Side-chain substitutions in a minibinder against a Yersiniaceae N-acetyltransferase

The site on this Yersiniaceae N-acetyltransferase poses a problem of mixed chemistry. Its helical surface places apolar proline, alanine and leucine among glutamate, glutamine and histidine, with largely polar loops alongside. A binder has to cover the apolar groups while leaving the polar ones access to water or a hydrogen-bond partner.

Target sequence: MSEAAVRVRRAQAEDYPQILALQHANVRDNLSPAERRQGFIVSALDNAQLTRINQALGVLVAVQDERVIGFVCLSPTHFTPRPPVVDTLLQVKNRHYFRNKPMSTQRLFLYGPVCVDHGWRGKGVLKQLYQGVQTFTRDRYDSGIAFIDNSNPHSLAAHVDGLGMTDIAGFTCNNRGYQMVAFAAG

Starting binder, 63 residues: SYTLNRELPAYFEIEGKTRLLKAYVYARYTEDDIGRERRFPVYASYKGRLYSMRVLLRLERPR

Every structure and binding outcome described here comes from computational prediction, and none is measured. Target residues are labelled as such, and all others belong to the binder.

The starting binder meets the site mainly with its strands. On strand 2, K22 lies against target H24, Y24 covers target P17, L20 and A21, Y26 covers target A13, E14 and P17, and R28 forms a salt bridge with target E14. On strand 3, Y43 rests on target P17 and Q18, and S45 hydrogen-bonds to the backbone of target A21 and A25. The following loop reaches target H118, and L50 on strand 4 meets target Q18 and L22. Each candidate is made from and compared with the working design, the best sequence up to that point.

1. Our model suggests that K22→L, R49→K and L50→V together severely hinder recognition of the target. No reliable bound arrangement emerges, so the new contacts are unknown. The substitutions remove a charge beside target H24, alter a side chain that only grazes the loop around target H118, and shorten the one against target Q18 and L22. Their effects cannot be separated, and the starting sequence remains the working design.

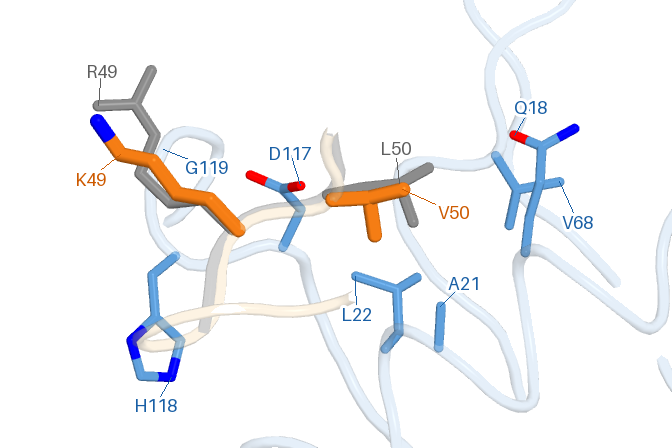
L50→V and R49→K laid onto the working design's pose near target Q18, L22 and H118, with old side chains gray, new ones orange and target residues blue. Here and below, any dashes link polar atoms that lie close in one sampled model; the discussion ignores those that don't recur across predictions.

2. Binding-wise, the Y26→F, S45→N, L50→E variant is predicted to be greatly impaired. The model cannot place it with confidence. Glutamate brings a charge to the contact with target L22, and asparagine needs more room than serine beside the target backbone. Either could be costly, although neither is separated here from the loss of the Y26 hydroxyl. The candidate is dropped.

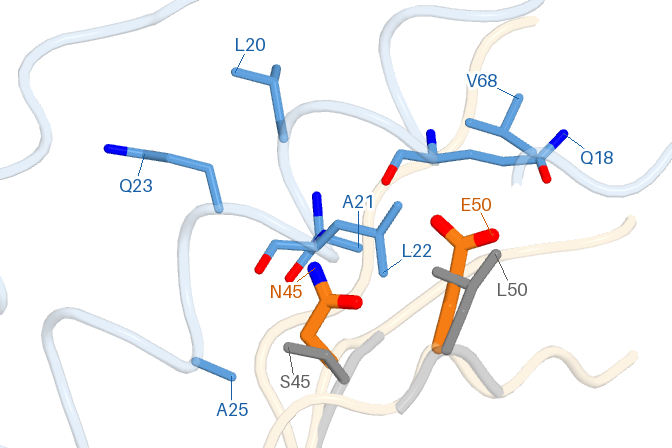
L50→E and S45→N laid onto the working design's pose near target Q18, A21, L22 and A25.

3. The mutant carrying V25→F, Y26→L and Y43→L is classified by prediction as strongly affinity-reducing. It has no dependable pose and is set aside. Both tyrosines lie against target P17, and aromatic faces generally stack well on proline, so leucine may be a poor replacement. V25 hardly reaches that proline, but its enlargement could also contribute.

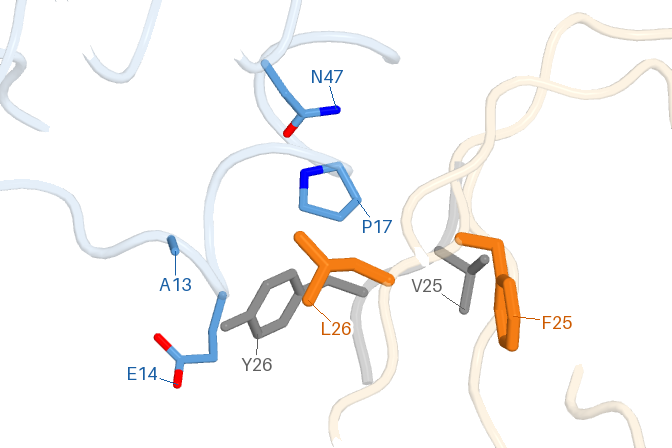
Y26→L and V25→F laid onto the working design's pose near target A13, E14 and P17.

4. The change is Y24→W, V25→M and K47→R, and the predicted hold on the target is tighter. W24 keeps the contacts with target P17, L20 and A21 and extends to target H24. M25 still only brushes target P17, and R47 preserves the backbone hydrogen bond to target H118. Broader coverage of the helix by the indole ring is a plausible cause, though it is not isolated. All three substitutions enter the working design.

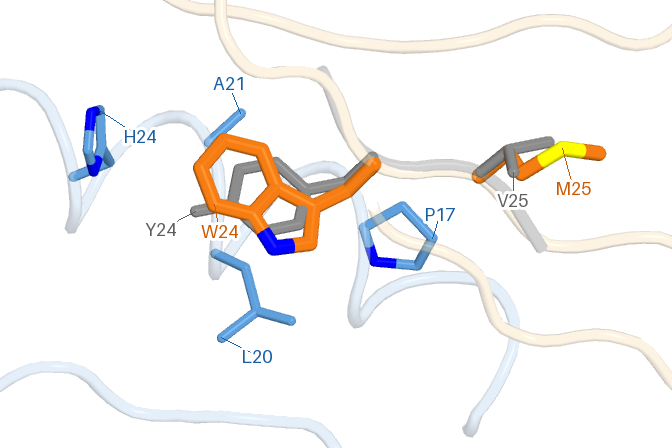
Y24→W and V25→M beside target P17, L20, A21 and H24.

5. Our model suggests that L50→M hinders recognition of the target. In the working design, L50 touches target Q18 and L22 and makes backbone hydrogen bonds to target R67 and D117. Methionine keeps those bonds and the glutamine contact but leans on target R67 in place of target L22. A flexible, unbranched chain may fill this space less snugly. Leucine stays.

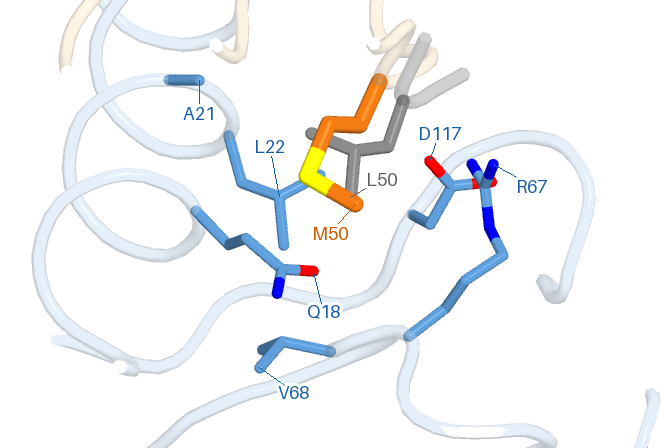
L50→M among target Q18, L22, R67 and D117.

6. In modelled binding, the L50→F variant is impaired. The ring contacts target Q18, A21 and R67, giving up target L22 and the backbone bonds at position 50. S45 exchanges its bond to the target A21 backbone for one to target H24, and G48 loses its backbone bond to target H118. The bulkier ring may shift the neighbouring strand and loop, and it is not retained.

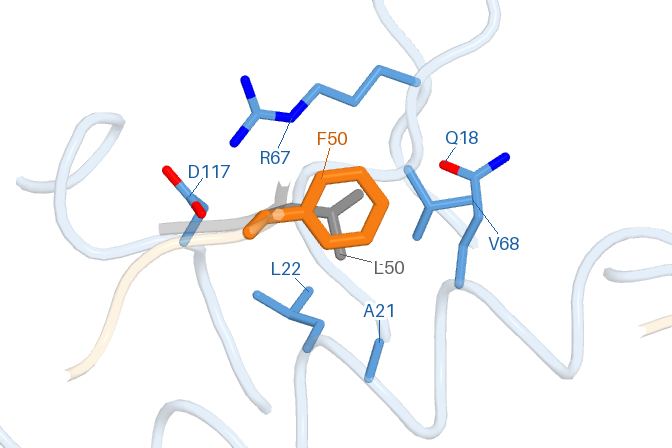
L50→F among target Q18, A21, L22 and R67.

7. For the A44→L, Y46→F, L50→Y mutant, the computed classification is strongly affinity-reducing. No credible complex is obtained. A44 only skims target A21, Y46 has no consistent target partner, and L50 sits against target Q18 and L22. Added bulk at position 44 or 50 could obstruct a close approach. The working design stands.

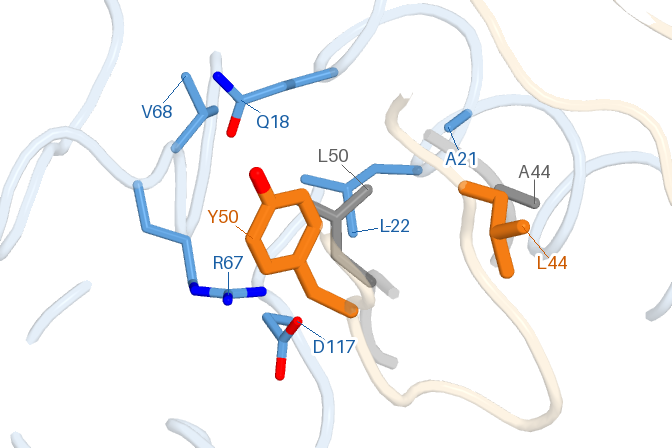
L50→Y and A44→L laid onto the working design's pose near target Q18, A21 and L22.

8. With Y46→F alone, the expected hold on the target is neither appreciably tighter nor looser. Neither ring makes a lasting target contact, so the hydroxyl appears dispensable. This points to A44→L, L50→Y or a combined effect as the problem in candidate 7. Y46 is kept.

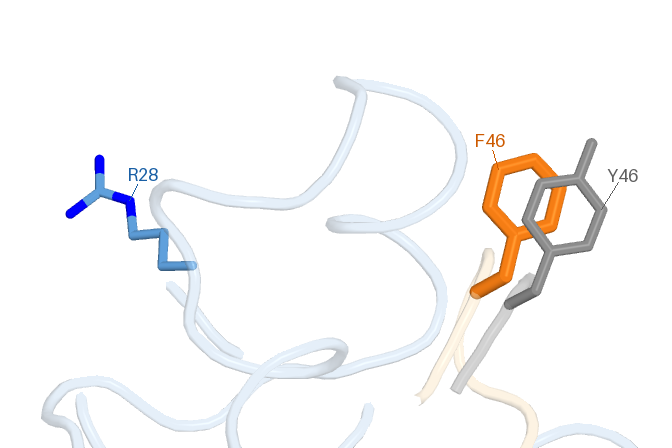
Y46→F shown with target R28.

9. Our model suggests that L50→A severely hinders recognition of the target. Alanine retains the backbone bond to target D117 but loses the bond to target R67 and the packing against target Q18 and L22. A methyl group seems too small to fill this part of the interface, and the candidate is discarded.

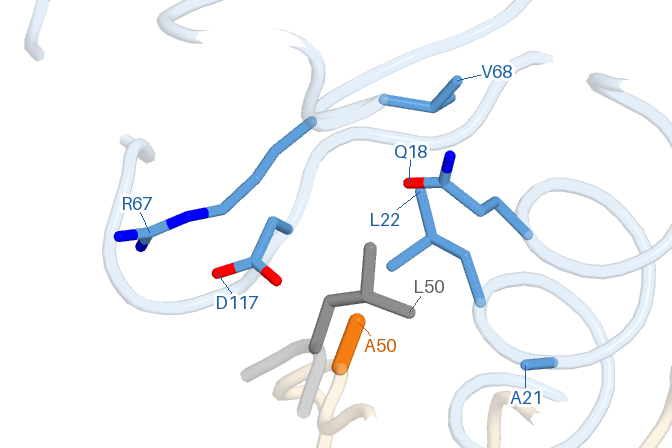
L50→A among target Q18, L22, R67 and D117.

10. Predicted binding of the L21→V, W24→F, M25→V variant is greatly impaired. Its placement is uncertain, and it is not carried forward. Of the replaced residues, only W24 has substantial target contacts, so a smaller ring may leave the helix poorly covered. Effects of the two valines on the binder's own sheet cannot be excluded.

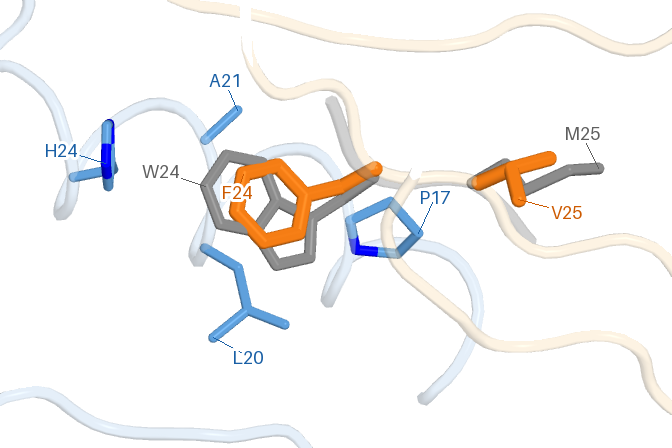
W24→F and M25→V beside target P17, L20, A21 and H24.

11. The K22→F, R47→P, R49→Y mutant is classed as strongly affinity-reducing in the model. It yields no trustworthy pose. In the working design, K22 meets target H24, R47 makes a backbone bond to target H118, and R49 rests on target G119. Proline lacks an amide hydrogen and could distort the loop, while the new rings could crowd the interface. None is adopted.

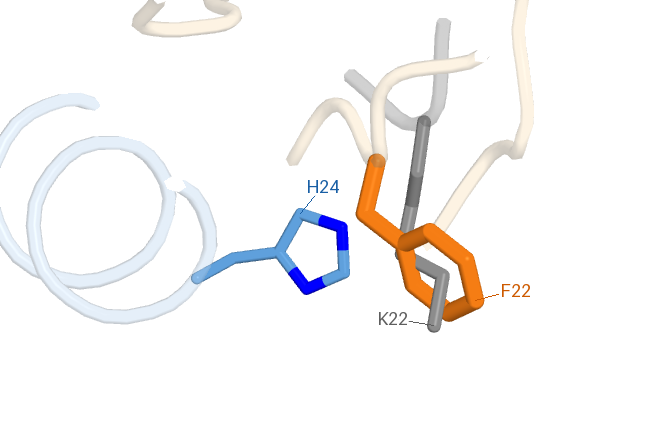
K22→F beside target H24.

12. The change is Y26→F, and the computed hold on the target is about the same. Phenylalanine covers target A13, E14 and P17 just as tyrosine does, suggesting that the ring matters more than its hydroxyl. The loss in candidate 2 therefore more likely involves S45→N or L50→E. Y26 remains.

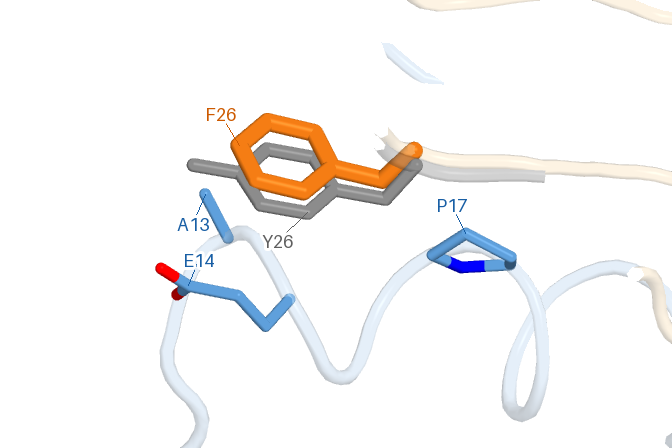
Y26→F beside target A13, E14 and P17.

13. Our model suggests that L50→I enhances recognition of the target. Isoleucine settles on target A21 in place of target Q18 and L22, without the backbone bonds to target R67 and D117. S45 trades its bond to the target A21 backbone for one to target H24, G48 loses its bond to target H118, and N5 stops packing against target N47. These contacts do not explain the gain, since several of the same shifts accompany L50→F. Isoleucine's branched shape and preference for strands may help. I50 joins the working design.

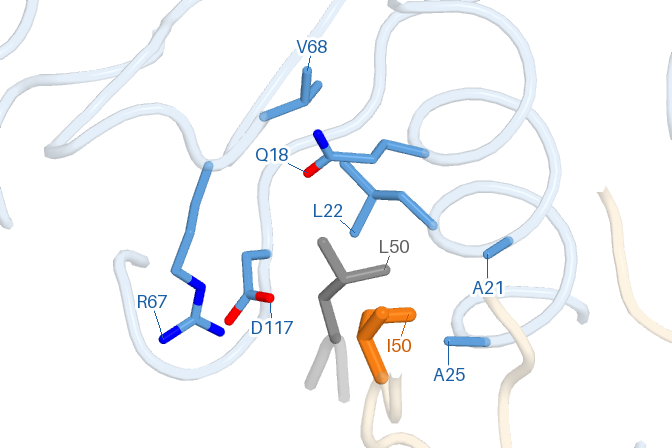
L50→I among target Q18, A21, L22, R67 and D117.

14. Binding-wise, the Y43→D variant is predicted to be greatly impaired. The model finds no convincing bound position. Aspartate replaces the broad ring over target P17 and Q18 with a short, charged group, probably sacrificing packing and adding a cost for shedding water. Y43 stays.

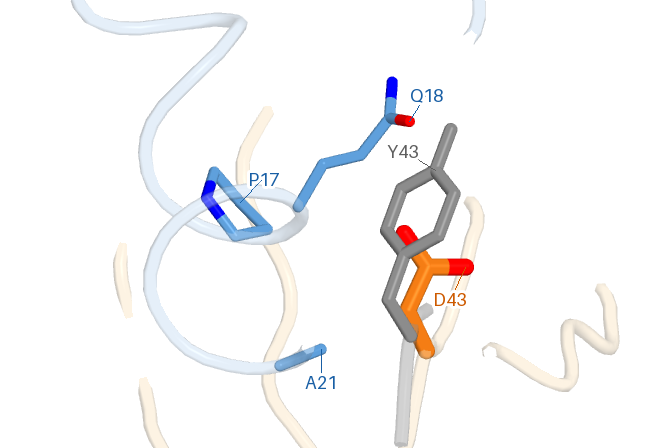
Y43→D laid onto the working design's pose near target P17, Q18 and A21.

15. The S45→G mutant is classified by prediction as affinity-enhancing. Serine hydrogen-bonds to target H24 and the backbone of target A25, whereas glycine makes only glancing contact with this helix. The gains appear nearby: R47 lies against target E35 and forms a salt bridge with it, and G48 makes a backbone-to-backbone bond with target A25. Removing the side chain may let the loop settle more favorably. G45 is carried forward.

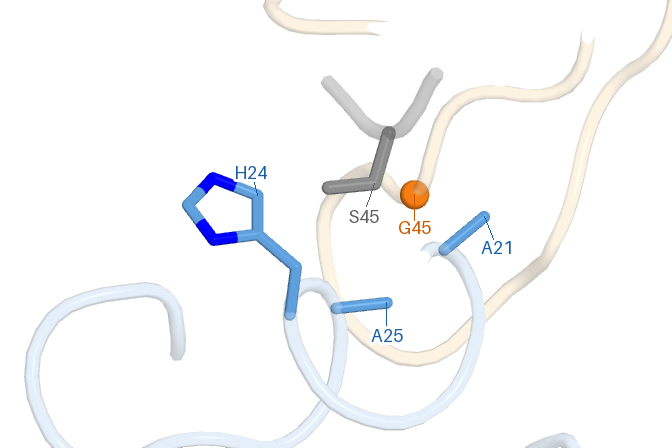
S45→G beside target A21, H24 and A25.

Candidate 15 is the best design overall, combining Y24→W, V25→M, S45→G, K47→R and L50→I. Its predicted binding is far better than that of the start, and its interface is modelled with confidence.

Final sequence: SYTLNRELPAYFEIEGKTRLLKAWMYARYTEDDIGRERRFPVYAGYRGRIYSMRVLLRLERPR

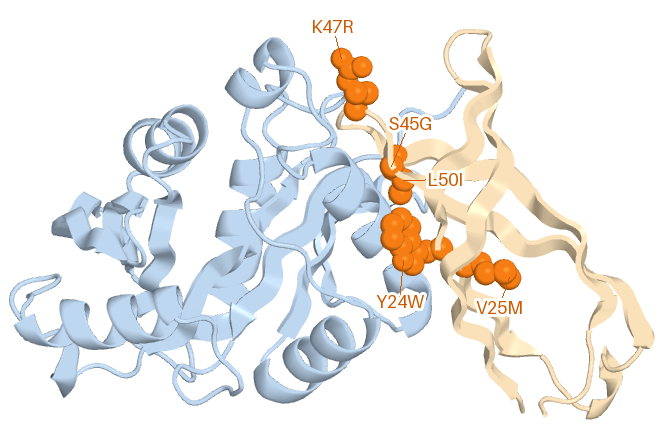
The final complex, with the target pale blue, the binder pale orange and side chains that differ from the start as orange spheres.

The predictions favor an aromatic cluster around target P17. W24 extends along the helix to target L20, A21 and H24, with K22 also touching that histidine. Tyrosine or phenylalanine at position 26 covers target A13 and E14, and Y43 reaches target Q18. At position 50, they favor a medium-sized, branched aliphatic residue, isoleucine over leucine. In the final complex, I50 touches target Q18 and A21 and makes backbone bonds to target R67 and D117. They also favor glycine at position 45, beside a loop in which R47 pairs with target E35 and G48 bonds to the backbone of target A25 and H118.

The predictions argue against alanine, methionine or phenylalanine at position 50 and against aspartate at position 43. A smaller ring at 24, leucine at 26, a larger residue at 45 and proline at 47 also merit caution, although the evidence for these comes only from combined substitutions.